Engineer: What is the target?

Analyst: Bacterial uroporphyrinogen-III C-methyltransferase, or possibly one domain of it. The binder is a nanobody. Every structure and binding effect here is a computed estimate, not a measurement.

Engineer: Here is the target: MSKPVQLMRVYDAQPPFSSPTFLVDRLWPRGIAKSRLPGVVWLKDVAPGHELRRWFHANPVQWETFVGMYRAELSQHTEWRPLVALLRQPQPITLLYGSRDTERNHAMVLRDFLMEQVALSECE

And the starting nanobody, numbered sequentially: QVQLQESGGGLVQAGGSLRLSCAASGITISTAILAWYRQTPGKQRERIAIILPSGRTKYVDSVKGRFTISRDDAKNTMYLQMNSLIPEDTAVYYCNLKRTSNEGESEFWGRGTQVTVSS

Structure prediction before any mutation:
């Protein structure tokens, strides 16, 4: 079993990072100095847009609706394509997220979306 | 114990049709990426069709318009409908399942089923 995309709460992250590491929150996490995340790339534009983020915060039980809306946002822009390119190499990546919910968060949706795009790109 | 079992292969005349099935046990397919591969002797196994959990599909050019991949999550089974078969479609066909979870990615293969297309 391989683990090409590793998810970690940003508050649990401890340098040094052994794989390419990206923060995928729209807003910078509270209480985290940038110096604590050396070499981490902040990809805020792959995160849910501000309106969707606020909507989900107010409607956390509507997980399936959030998943659909976030996937629709991802399909309409290209900011995630460099992550797909990395995942076509035999190296893992790490996605850092701030949410306290480790079972239902946007980083899981992004991981699944990226793996689907990798799979689609290999059927050429 | 995860198992993928292909069925529906056999001998068919050019222009004919076959429907392959891949039944999964020990794992549910509802969140999995499913694919069909084929391999002719002396060549590398190639992925010819893929279907996502959403139902979105993609095909290689050589089968596009002739083959249709589908999934029935309730029966834990995927299918490959093969129409307008040509001798170049002769191969062993394998089903493939990939599932992403918090523990990582897992991949499973079926044993394969022979399809032979006679001219």
């Amino acid at each position: 079993m391989s683990k090409p995309v590793q998810l970690m709460r940003v508050y649990d992250a401890q340098p040094p990072f052994s794989s390419p590491t990206f923060l995928v929150d729209r807003l910078w996490p509270r209480g985290i100095a940038k110096s604590r995340l050396p070499g981490v790339v902040w990809l805020k534009d792959v995160a849910p847009g501000h309106e969707l983020r606020r909507w989900f915060h107010a409607n956390p039980v509507q997980w399936e609706t959030f998943v659909g809306m976030y996937r629709a946002e991802l399909s309409q822009h290209t900011e995630w394509r460099p992550l797909v390119a990395l995942l076509r190499q035999p190296q893992p990546i790490t996605l850092l997220y701030g949410s306290r919910d480790t079972e239902r968060n946007h980083a899981m949706v992004l991981r699944d979306f990226l793996m689907e795009q990798v799979a689609l790109s290999e059927c050429e | 114990q995860v198992q993928l079992q292909e069925s529906g292969g056999g001998l068919v005349q050019a222009g004919g049709s076959l429907r392959l099935s891949c039944a999964a046990s020990g794992i549910t397919i509802s969140t999995a990426i499913l694919a069909w591969y084929r391999q002719t002797p002396g060549k590398q196994r190639e992925r010819i069709a893929i279907i996502l959990p959403s139902g979105r599909t993609k095909y290689v050019d050589s089968v596009k318009g002739r083959f249709t991949i589908s999934r029935d999550d309730a029966k834990n089974t995927m299918y490959l409908q093969m129409n307008s078969l040509i001798p170049e479609d002769t191969a062993v066909y394998y089903c493939n399942l990939k599932r992403t979870s918090n523990e990582g990615e897992s991949e499973f293969w079926g044993r394969g089923t022979q399809v032979t297309v006679s001219s």

Where is the site?

Analyst: On the target's helix from Arg111 to Leu120 and both chain ends. The binder's CDR1 and CDR2 face the helix, CDR3 reaches the N-terminus, and framework Arg47 pairs with target Glu122.

Engineer: True or false: Ile33 to Tyr, Leu52 to Pro and Ser101 to Asp together boost affinity.

Analyst: False; predicted affinity falls sharply. Originally, Ile33 and Leu52 pack against the target's helix, and Ser101's backbone hydrogen-bonds to target Arg111. The variant has no reliable pose, and no single substitution can be blamed.

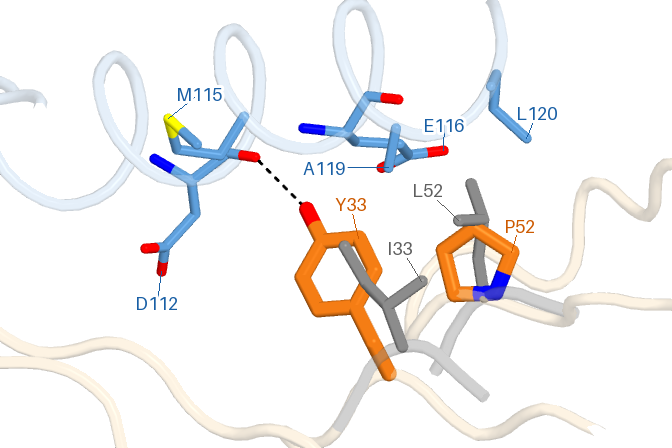
Ile33 to Tyr and Leu52 to Pro near target Glu116, Ala119 and Leu120, with old side chains gray, new ones orange and target residues blue. The close-ups each come from a single predicted structure, whose polar contacts are dashed; the text goes by what most predictions agree on, which may be fewer bonds.

Engineer: Evaluate Gly104 to Arg, in CDR3: better, worse or equivalent?

Analyst: Much worse, by prediction. Glycine only grazes target Met1, Ser2 and Lys3, and arginine leaves the docking uncertain. The loop may need glycine's flexibility in this setting.

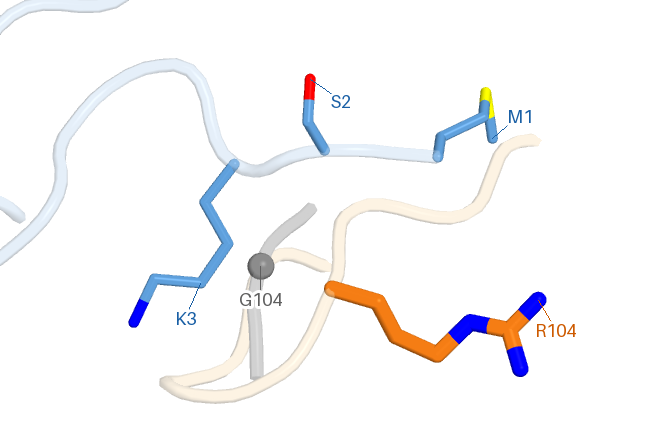
Gly104 to Arg beside target Met1, Ser2 and Lys3.

Engineer: Is binding preserved, improved or reduced with Ile33 to Phe, Lys58 to His and Gly104 to Ala?

Analyst: Greatly reduced in the model, with no dependable pose. The set disturbs Ile33's packing, Lys58's hydrogen bond to the backbone of target Leu120, and the glycine, so the cause is unresolved.

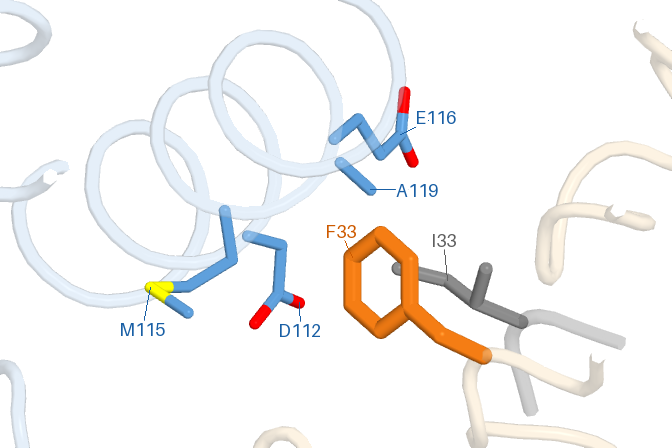
Ile33 to Phe near target Met115, Glu116 and Ala119.

Engineer: What happens with Ile33 to Gln alone?

Analyst: Binding probably deteriorates a lot. Isoleucine packs against target Glu116 and Ala119, whereas glutamine merely brushes the helix. Binder Arg47 and Ile50 lose packing too, suggesting that a branched hydrophobic residue here seats the surrounding face.

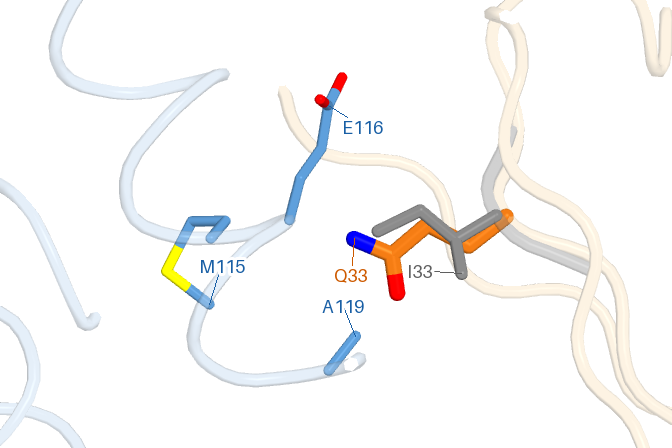
Ile33 to Gln beside target Met115, Glu116 and Ala119.

Engineer: Would Gly104 to Tyr make a stronger or weaker candidate?

Analyst: Far weaker, the prediction suggests. Glycine's light touch on the target's N-terminus gives way to no settled pose. As with arginine, the starting loop seems unable to accommodate the bulk.

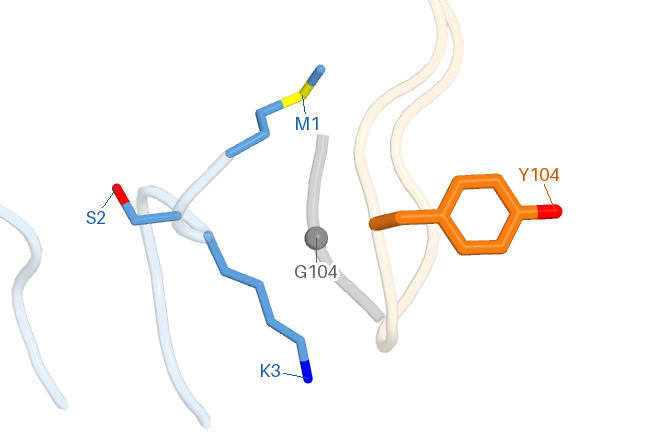
Gly104 to Tyr beside target Met1, Ser2 and Lys3.

Engineer: True or false: Ile33 to Tyr, Lys58 to Arg and Tyr59 to Phe raise affinity.

Analyst: False; computed affinity drops steeply, and the placement is unreliable. The CDR2 changes are conservative, and Tyr59 hardly meets target Cys123. That makes the ring at 33 a suspect, though it isn't isolated. The starting nanobody remains the best design so far.

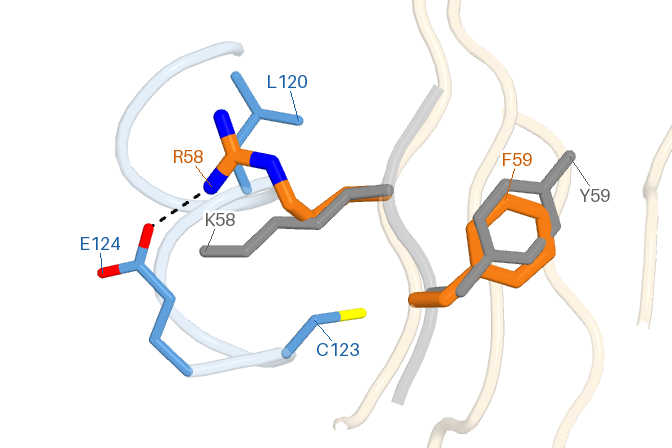
Lys58 to Arg and Tyr59 to Phe near target Leu120, Cys123 and Glu124.

Engineer: Evaluate Ser101 to Leu, Gly104 to Tyr and Glu105 to Tyr together.

Analyst: A better binder, as predicted, and all three carry forward. Tyr104 packs on target Met1 and Lys3. Tyr105 keeps the backbone hydrogen bond to target Ser2 and the Pro4 packing, and adds Met115, a good partner for an aromatic ring. Binder Glu103 gains a salt bridge to Lys3, and Pro53 meets target Glu116. Leu101 makes no lasting contact, and the hydrogen bonds from binder positions 101 and 102 to target Arg111 disappear. Tyr104 alone fares badly, so it apparently depends on one or both companions.

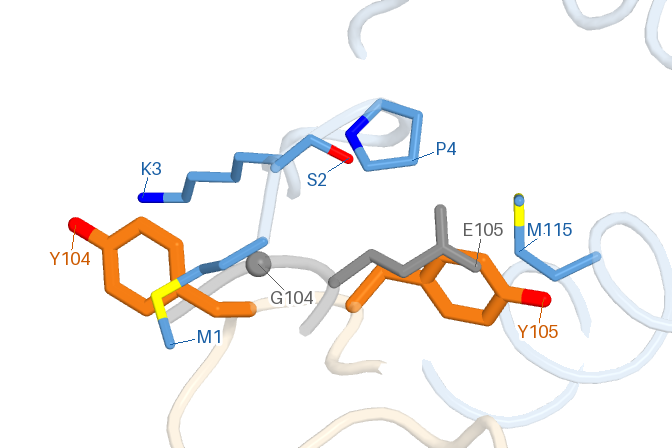
Glu105 to Tyr and Gly104 to Tyr near target Met1, Lys3, Pro4 and Met115.

Engineer: On that new background, is binding preserved, improved or reduced by Glu103 to Phe?

Analyst: Heavily reduced, in the prediction. Phenylalanine cannot replace the salt bridge to target Lys3, and no convincing pose remains. That charge pair may hold CDR3 in place.

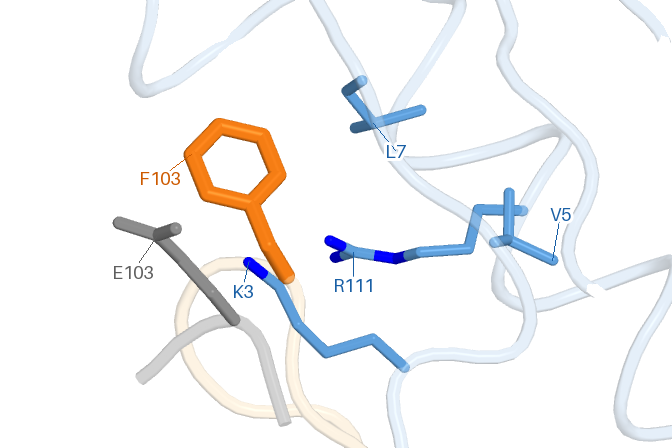
Glu103 to Phe near target Lys3, Val5, Leu7 and Arg111.

Engineer: What happens with Leu52 to Val, in CDR2?

Analyst: Predicted binding improves, making this the best design so far. Valine packs on target Glu116 and Leu120 just as leucine does, while a salt bridge between binder Lys98 and target Glu122 is lost. The contacts don't explain the gain; perhaps the shorter side chain fits more comfortably.

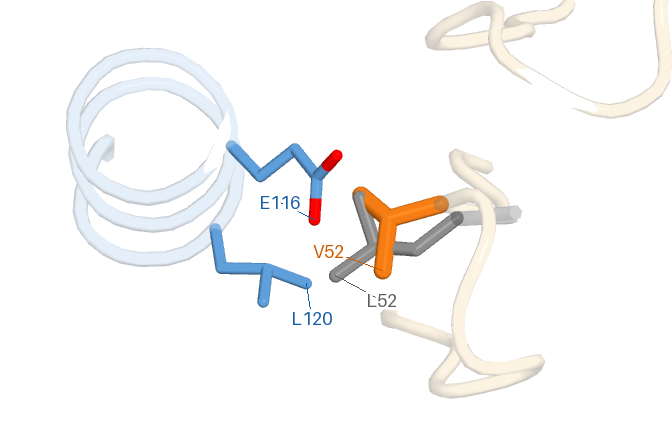
Leu52 to Val beside target Glu116 and Leu120.

Engineer: With Val52 kept, is Ile33 to His stronger or weaker?

Analyst: Much weaker, the model suggests. Histidine packs on target Met115 and Glu116 but gives up Ala119. Binder Ser54 gains hydrogen bonds to Glu116, while Thr100 leaves target Arg111. Again, a polar replacement seems to unseat the interface.

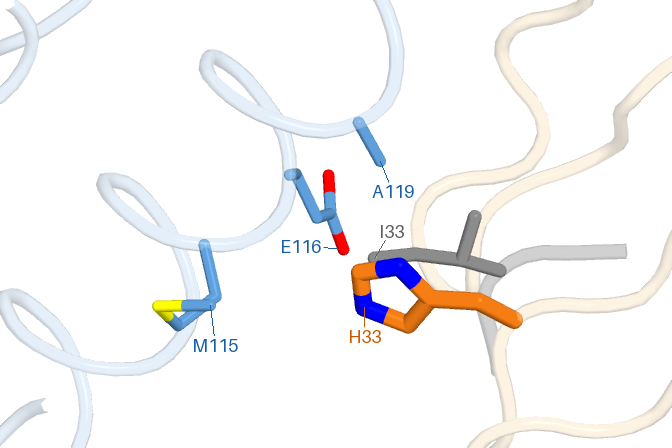
Ile33 to His beside target Met115, Glu116 and Ala119.

Engineer: True or false: Lys58 to Asn boosts affinity.

Analyst: False; expected affinity goes down. Asparagine keeps the hydrogen bond to target Leu120's backbone and adds packing on Cys123, and binder Ile50 reaches Leu120. Those contacts don't account for the decline, though lysine's charge may suit the target's acidic tail.

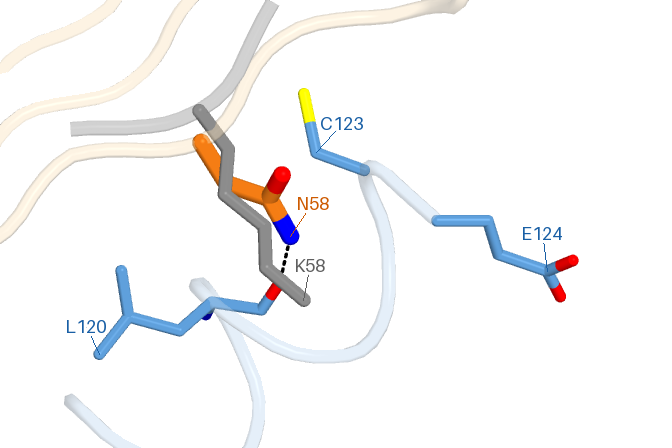
Lys58 to Asn near target Leu120, Cys123 and Glu124.

Engineer: Evaluate Ile50 to Leu, Tyr105 to Asp and Ser106 to Leu.

Analyst: A far worse binder, computationally. Leu50 adds target Leu120 to its Ala119 contact, but Asp105 keeps only Pro4, losing Ser2 and Met115. Leu106 finds no steady partner. Binder Glu103 and Tyr104 let go of target Lys3, and Ile33 of Glu116. Asn102's new backbone bond to Lys3 apparently cannot compensate.

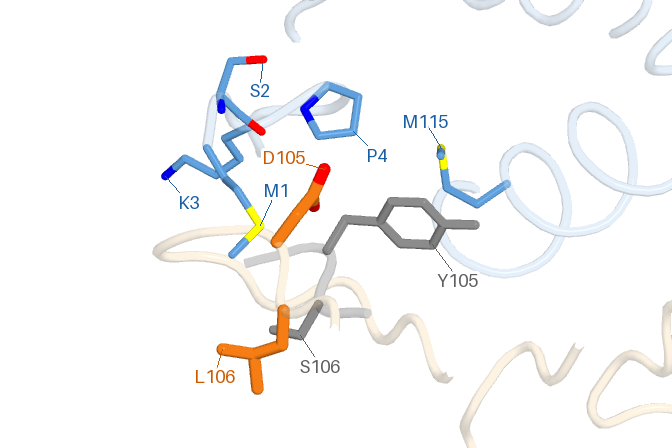
Tyr105 to Asp and Ser106 to Leu near target Met1, Ser2, Pro4 and Met115.

Engineer: Is binding preserved, improved or reduced with Ile50 to Asn, Glu103 to Tyr and Tyr104 to Val?

Analyst: Sharply reduced, by prediction, with no trustworthy docking. The set removes a hydrophobic partner for target Ala119, the salt bridge to Lys3 and the ring against Met1. Any could contribute.

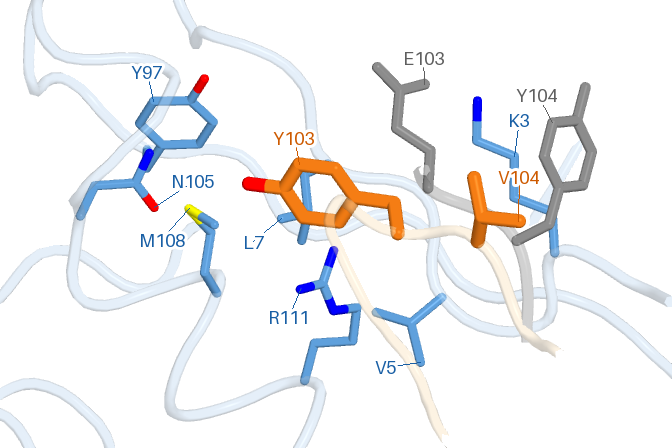
Glu103 to Tyr and Tyr104 to Val, overlaid on the earlier design's pose, near target Lys3, Val5 and Arg111.

Engineer: What happens with Tyr105 to Arg alone?

Analyst: Modelled binding deteriorates badly. Arginine retains target Pro4 but loses Met115 and the Ser2 backbone bond. Binder Ile33 and Thr100 also lose helix contacts, despite new bonds from Ser54 to target Glu116. The ring plausibly ties the target's N-terminus and helix into one binding surface.

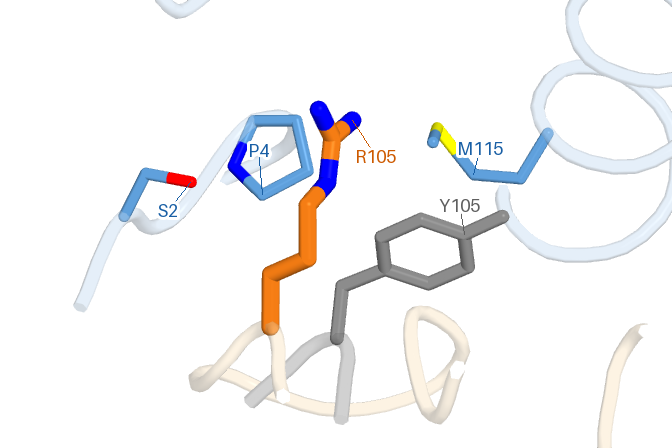
Tyr105 to Arg near target Ser2, Pro4 and Met115.

Engineer: Would Ile50 to Lys, Glu103 to Leu and Tyr105 to Ser be stronger or weaker?

Analyst: Far weaker is the expectation, and no clear pose emerges. A charge replaces the hydrophobic contact with target Ala119, while Lys3's acidic partner and the ring on Met115 both go. Their separate costs are unknown.

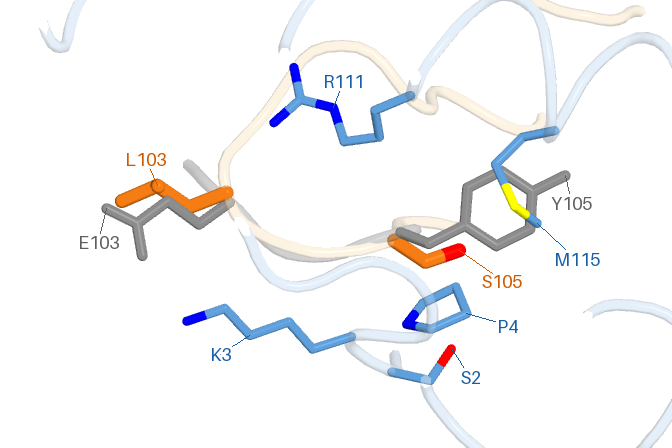
Glu103 to Leu and Tyr105 to Ser, overlaid on the earlier design's pose, near target Lys3, Pro4 and Met115.

Engineer: True or false: Pro53 to Leu, Thr100 to Arg and Tyr105 to Val raise affinity.

Analyst: False; predicted affinity plunges, and the pose is uncertain. Pro53 ordinarily rests on target Glu116, and Thr100 on Arg111. Two adjacent arginines might repel, and valine lacks tyrosine's reach, but neither effect is isolated.

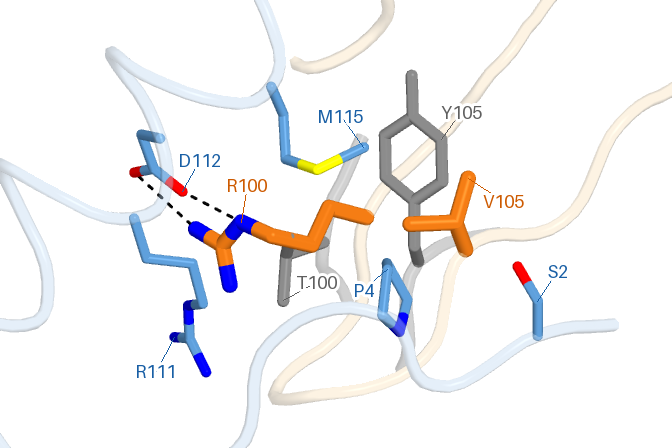
Tyr105 to Val and Thr100 to Arg near target Pro4, Arg111 and Met115.

Engineer: Which design is best overall?

Analyst: The one carrying Val52, Leu101, Tyr104 and Tyr105: QVQLQESGGGLVQAGGSLRLSCAASGITISTAILAWYRQTPGKQRERIAIIVPSGRTKYVDSVKGRFTISRDDAKNTMYLQMNSLIPEDTAVYYCNLKRTLNEYYSEFWGRGTQVTVSS

It is predicted to bind far better than the starting nanobody, with a confidently modelled interface.

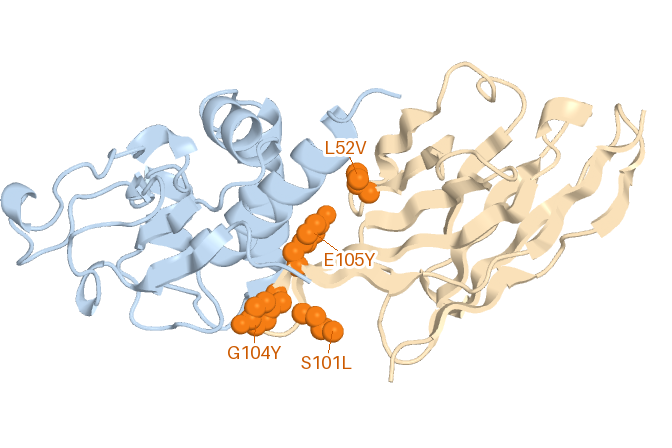
The final complex, with the target pale blue, the binder pale orange and the changed side chains as orange spheres.

Engineer: So what does this target want?

Analyst: Against its helix, the predictions favor compact hydrophobic binder residues: Ile33 and Ile50 on target Ala119, and Val52 on Glu116 and Leu120. Toward the tail, they favor keeping Lys58 on Leu120's backbone and, though it is never varied, Arg47 paired with Glu122. At the target's N-terminus, they favor acidic Glu103 for Lys3, Tyr104 on Met1 and Lys3, and Tyr105 spanning Pro4 and Met115 while its backbone bonds to Ser2.

They disfavor polar residues at binder position 33, and probably rings there too, along with losing the acid at 103 or the ring at 105, or enlarging 104 without the accompanying CDR3 changes.